# Designing a nanobody against a HIT domain-containing protein

The target is a HIT domain-containing protein from an Actinomycetes bacterium.

Target sequence: MLAREGEHVAKGDGFVAIRDINPQADVHLLVLPERHVDTFRDVSAFTPDESSRMLAFIADTARQAGLEDYRVIVNAGAGAGQTVFHLHWHILGWTGGDAPGMVGV

Starting nanobody, numbered sequentially along the chain: QVQLVESGGGLVQVGGSLRLSCVVSGSISSLGLIGWYRQAPGKRREMVADIFINGAANYAGSVKGRFTISRDNAKKTSYLQMNNVKPEDTGVYYCRLIFGRKYWGQGTQVTVSS

Folding the sequences together gives this model.
Amino acid sequence: MLAREGEHVAKGDGFVAIRDINPQADVHLLVLPERHVDTFRDVSAFTPDESSRMLAFIADTARQAGLEDYRVIVNAGAGAGQTVFHLHWHILGWTGGDAPGMVGV
Amino acid sequence: QVQLVESGGGLVQVGGSLRLSCVVSGSISSLGLIGWYRQAPGKRREMVADIFINGAANYAGSVKGRFTISRDNAKKTSYLQMNNVKPEDTGVYYCRLIFGRKYWGQGTQVTVSS
Repeated sequence: MLAREGEHVAKGDGFVAIRDINPQADVHLLVLPERHVDTFRDVSAFTPDESSRMLAFIADTARQAGLEDYRVIVNAGAGAGQTVFHLHWHILGWTGGDAPGMVGV
Repeated sequence: QVQLVESGGGLVQVGGSLRLSCVVSGSISSLGLIGWYRQAPGKRREMVADIFINGAANYAGSVKGRFTISRDNAKKTSYLQMNNVKPEDTGVYYCRLIFGRKYWGQGTQVTVSS
């Protein structure tokens, strides 16, 4: 999940953004903490500052990609489709039309 | 209306260099994500490089270390510096902008000759 250093599209404040290698939208980015956190369930142990920085980094990453409307998705646990156990947020943008109702991330 | 116009294409010898420009014009409040794509005859259009608003750049493996993408937001322009070109770099190079929606230029031909 943490790609090679040169593949980061953004990095800062303990977070990185990378491209999804199997995009499911016209723009498909992932945001993840650099430190190892398994799932979204573990954010309950984040400080308020870390949580705020994570949300701000997600929003700024979408802005850096030129997106105005986008979907943010997190899968918490294998039963919900999480296949890589390092917390990551999907940012999905559709630049040629409306977003679909469902996406397979 | 937003338009993208590529320029700087032409004939270049193997090992040589060429600089492409993409000028964005029209009513646009911010220059979003800019990318360069190329299409060789009989092939699908492929990503070459893109560059985010903050200047973070990404490259296809086939051009990494040889090509450099840059942007000048004040001039609404992106550049693709192509160094040490190879025959496989031949194709039509397209500029793409993402700002809410996707915008494409009409392309500029690059031909690498021995």

All structures and changes in binding described here are predictions, not measurements.

## 1. G32A

What does G32A, in CDR1, do to the starting design? Predicted affinity falls sharply. The binder's Gly32 only grazes target Gly66, and the alanine variant has no reliable pose. There may be no room for a methyl group, or the loop may need glycine's flexibility.

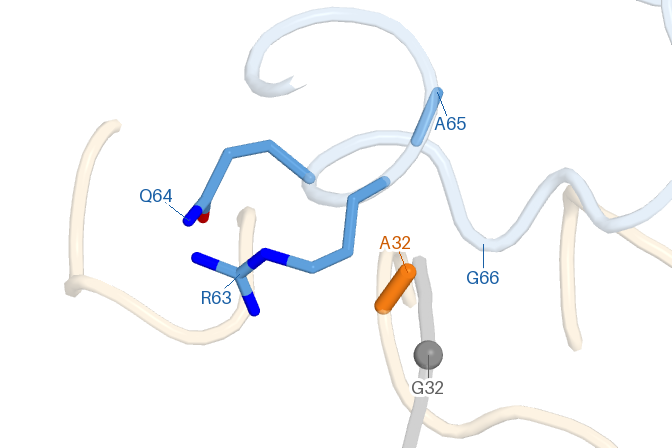
G32A laid onto the earlier pose near target Gln64, Ala65 and Gly66, with the old side chain gray, the new one orange and target residues blue. Only one of the repeated predictions is pictured each time, with dashes for its possible hydrogen bonds; the text counts only contacts that most of the models share.

## 2. R101D

What follows from reversing a CDR3 charge with R101D? Predicted affinity again falls steeply, and the model cannot place the binder with confidence. Its Arg101 only brushes target Thr95, which explains little. Repulsion between the new carboxylate and nearby target Asp26 is one possibility.

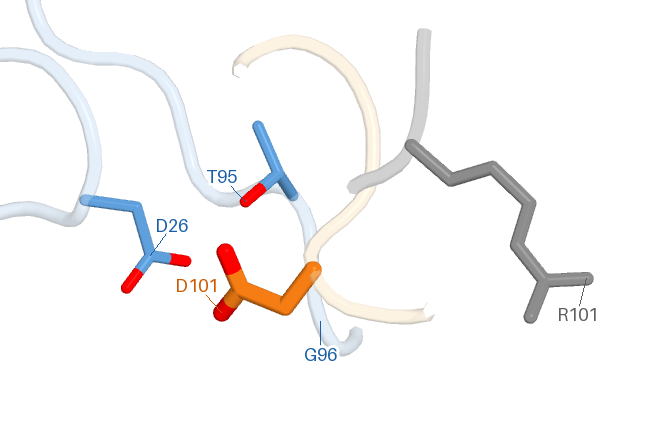
R101D laid onto the earlier pose near target Asp26 and Thr95.

## 3. A56W

How does CDR2 take the much larger side chain of A56W? Predicted affinity holds steady, so the mutation is not kept. The binder's Ala56 rests against target Val9, while tryptophan also reaches Ala10 and Lys11. There is apparently room here, but covering more surface brings no gain.

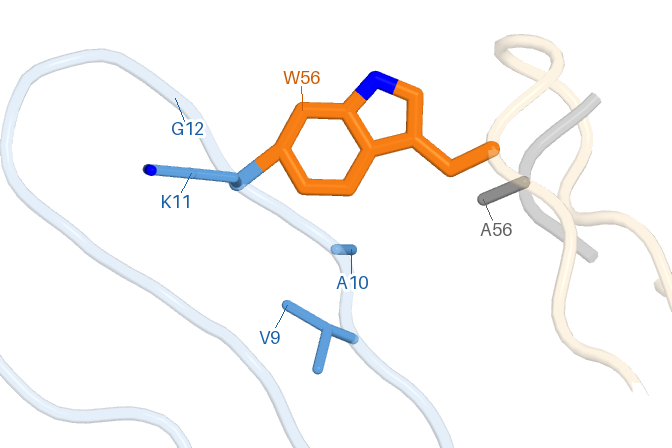
A56W beside target Val9, Ala10 and Lys11.

## 4. D50T

What happens when D50T removes a charge from CDR2? There is a large fall in predicted affinity. The binder's Asp50 forms a salt bridge with target Arg19, which neutral threonine cannot replace. The variant has no trustworthy pose, suggesting that this pairing helps position the starting design.

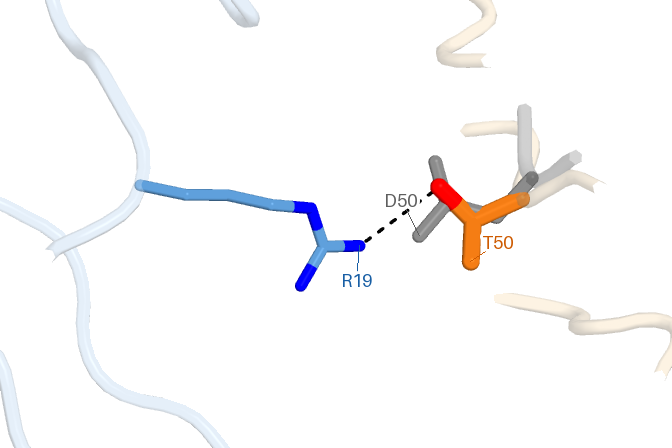
D50T with target Arg19.

## 5. F52Y

Does the hydroxyl added by F52Y matter in CDR2? Predicted affinity rises, and this variant becomes the current lead. The binder's Phe52 lies against target Val9, Leu29, Gln64 and Ala65, and tyrosine keeps all but Leu29. No hydrogen bond from the hydroxyl is evident, so the benefit may come from how the ring seats the loop.

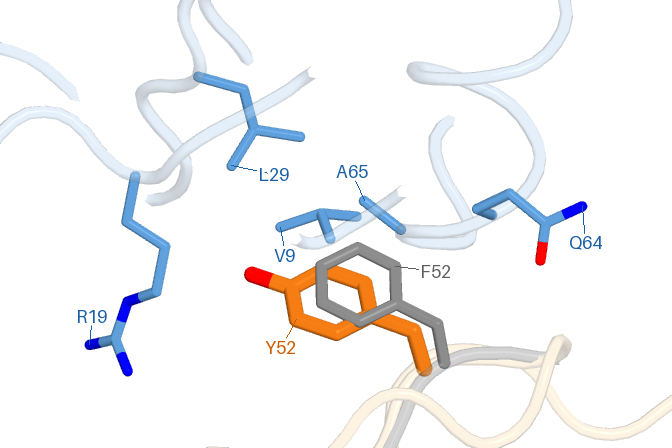
F52Y among target Val9, Leu29, Gln64 and Ala65.

## 6. K102L

What comes of trading charge for a hydrophobic side chain with K102L in CDR3? Predicted affinity barely moves, and the current lead keeps lysine. Both residues form a backbone-to-backbone hydrogen bond with target Thr95, and leucine adds packing against it. Such a bond needs no particular side chain, which may explain the tolerance.

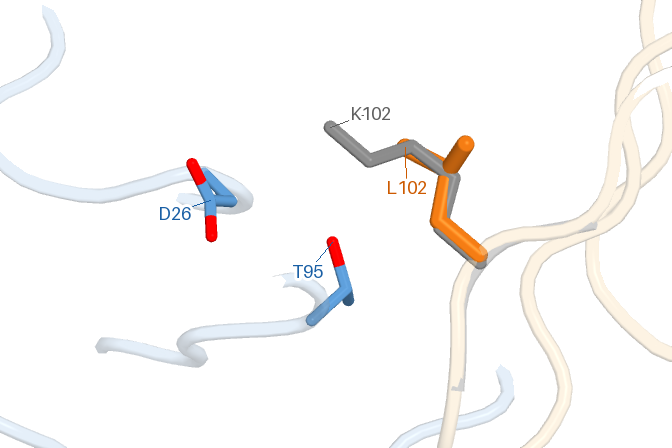
K102L near target Asp26 and Thr95.

## 7. F99K

How does the design respond to F99K, also in CDR3? Predicted affinity rises, and Lys99 joins Tyr52 in the current lead. Old and new side chains alike only skim target Gly66 and Glu68, so direct contacts do not explain the gain. Lysine may offer longer-range attraction to Glu68, though no salt bridge appears.

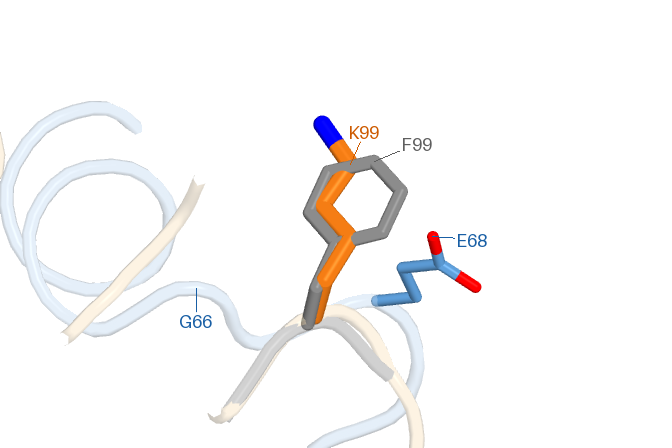
F99K near target Gly66 and Glu68.

## 8. Y52F

With Lys99 in place, what does the reversal Y52F do? Predicted affinity falls, so tyrosine stays. Phenylalanine still meets target Val9 and Gln64 but loses Ala65.

Its neighbors in the binder change too. Asn54 loses a hydrogen bond to the backbone of target Val9, and Ala56 loses its packing on that residue while Asn58 gains some. Ile53 swaps its backbone-to-backbone bond with target Gln64 for a different hydrogen bond to it. This supports the idea that tyrosine helps seat CDR2.

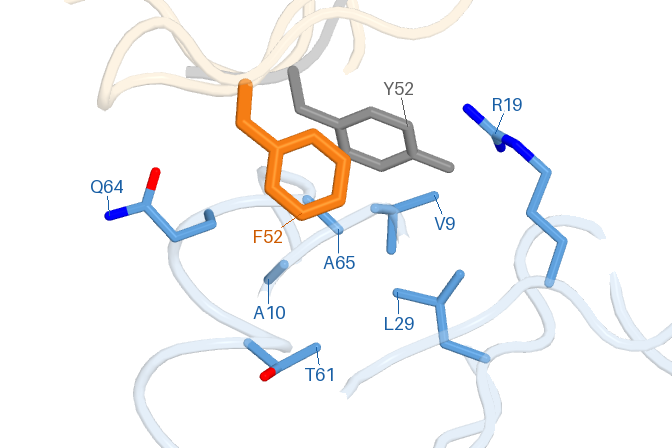
Y52F among target Val9, Leu29, Gln64 and Ala65.

## 9. N54Y

What is the effect of placing an aromatic ring in CDR2 with N54Y? Predicted affinity falls a long way. The binder's Asn54 hydrogen-bonds to the backbone of target Val9 and, through its own backbone, to Gln64. Tyrosine still touches Gln64 and finds a hydrogen bond to target Arg63, but gives up both original bonds. The binder's Ile53 also loses its backbone pairing with Gln64, so the ring probably displaces the loop.

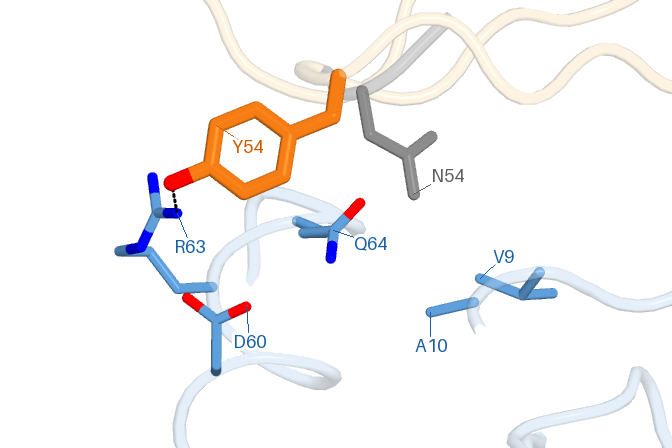
N54Y near target Val9, Arg63 and Gln64.

## 10. N54Q

How does N54Q fare, keeping the amide but lengthening the side chain? Predicted affinity falls, though less than with tyrosine. Glutamine retains the contacts with target Gln64 but misses the Val9 backbone. In the binder, Ile53 trades its backbone pairing with Gln64 for another hydrogen bond, and Lys102 loses its pairing with target Thr95. Both replacements suggest that asparagine's short reach suits this spot.

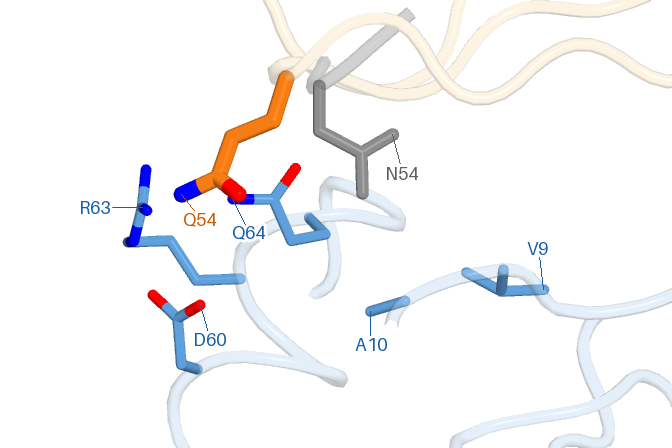
N54Q near target Val9 and Gln64.

## 11. I53Y

What does I53Y do at the neighboring CDR2 position? The result is a steep fall in predicted affinity. Like isoleucine, tyrosine lies against target Gln64 and pairs with its backbone. The binder's Tyr52 loses contact with Gln64, while its Leu33 gains a backbone bond with target Ala65. These shifts hint at a changed fit but hardly explain so large a loss.

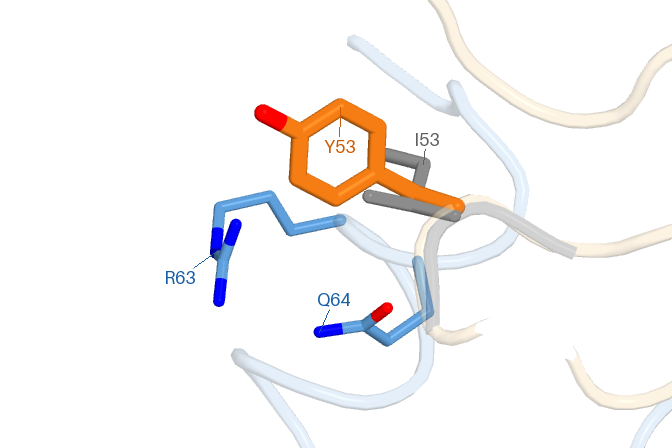
I53Y beside target Arg63 and Gln64.

## 12. N58F

What happens when N58F replaces an amide with a ring at the end of CDR2? Predicted affinity rises sharply, and the current lead now carries Phe58 as well. The binder's Asn58 touches only target Arg19, whereas phenylalanine spreads across Glu7, Val9 and Arg19. The ring plausibly shields the valine and the nonpolar stretches of the charged side chains from water.

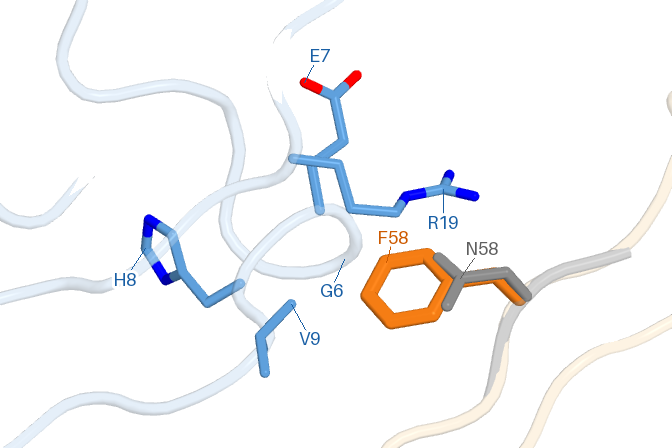
N58F against target Glu7, Val9 and Arg19.

## 13. F58E

How does an acid perform at the same position, in F58E? Predicted affinity falls heavily, and no dependable pose emerges. Glutamate could in principle pair with target Arg19, but it removes the ring that covers Val9 and may repel Glu7. Of the residues tried here, this patch appears to prefer the broad nonpolar one.

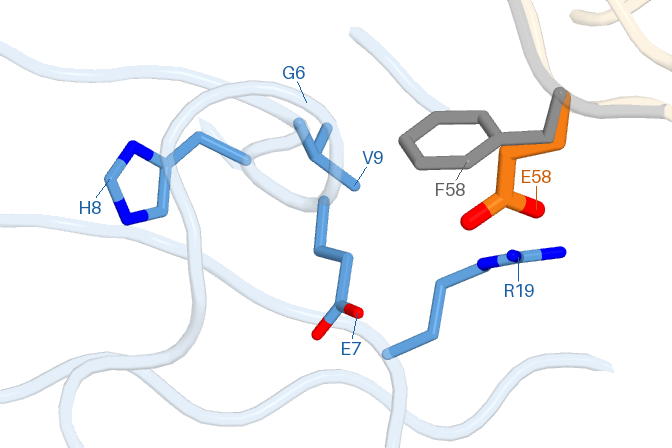
F58E laid onto the earlier pose near target Glu7, Val9 and Arg19.

## 14. I98R

What results from adding a charge to CDR3 with I98R? Predicted affinity falls markedly. The binder's Ile98 sits against target Gly66 and Thr95. Arginine keeps Gly66, reaches Val27 and hydrogen-bonds to Thr95, but the binder's Lys102 loses its backbone bond with Thr95. A long, charged side chain probably disturbs a site that compact isoleucine fills well.

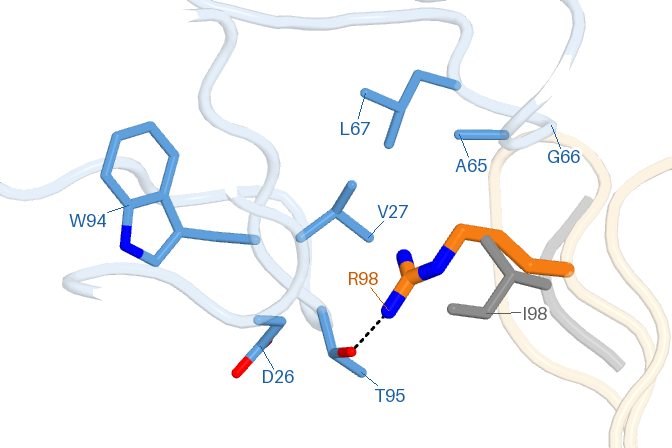
I98R among target Val27, Gly66 and Thr95.

## 15. I53V

Does shortening a CDR2 side chain with I53V make a difference? Predicted affinity is essentially unchanged, and isoleucine stays. Valine preserves both the packing and the backbone bond with target Gln64, while the binder's Tyr52 picks up target Leu29. Isoleucine's extra carbon seems to contribute little.

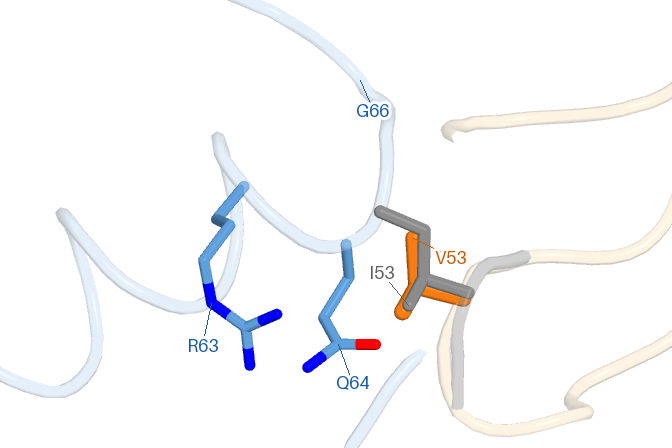
I53V near target Arg63, Gln64 and Gly66.

## 16. I53Y

What does I53Y do now that the current lead has Phe58? Predicted affinity stays level, and the mutation is not adopted. The contacts with target Gln64 persist, and the binder's Tyr52 gains Leu29 without losing Gln64. The same mutation is costly in step 11, where the design differs only at position 58. Phe58 may steady the interface enough to accommodate it.

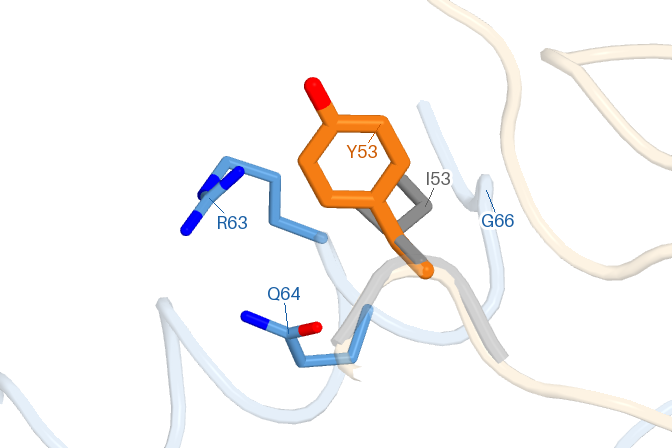
I53Y near target Arg63, Gln64 and Gly66.

## What this target wants from a binder

The best design comes from step 12 and combines F52Y, F99K and N58F. Its predicted affinity is far above that of the start, and its interface is modelled with confidence.

Final sequence: QVQLVESGGGLVQVGGSLRLSCVVSGSISSLGLIGWYRQAPGKRREMVADIYINGAAFYAGSVKGRFTISRDNAKKTSYLQMNNVKPEDTGVYYCRLIKGRKYWGQGTQVTVSS

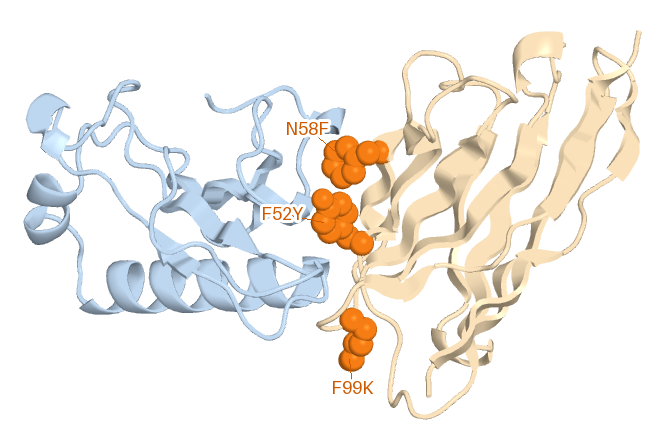
The final complex, with the target pale blue, the binder pale orange and the side chains that differ from the start as orange spheres.

In CDR2, the predictions favor Tyr52 against target Val9, Gln64 and Ala65, and aromatic Phe58 across target Glu7, Val9 and Arg19. Between them, the binder's short, polar Asn54 links target Val9 and Gln64. Binder position 53 pairs with the Gln64 backbone and accepts isoleucine or valine, while tolerance of tyrosine depends on the background. Extra bulk at binder position 56 earns nothing.

In CDR3, they favor compact, nonpolar Ile98 against target Gly66 and Thr95, and lysine over phenylalanine at position 99. The backbones of the binder's Gly100 and Lys102 bond to target Gly66 and Thr95, respectively. Lys102 also forms a salt bridge with target Asp26 in the final model, although leucine does as well there in an earlier design.

The predictions argue against enlarging the binder's Gly32 or Asn54, placing an acid at position 58 or 101, or putting arginine at 98. They also favor keeping Asp50, though its salt bridge with target Arg19 is not among the final contacts. New contacts tend not to pay when they cost existing backbone hydrogen bonds.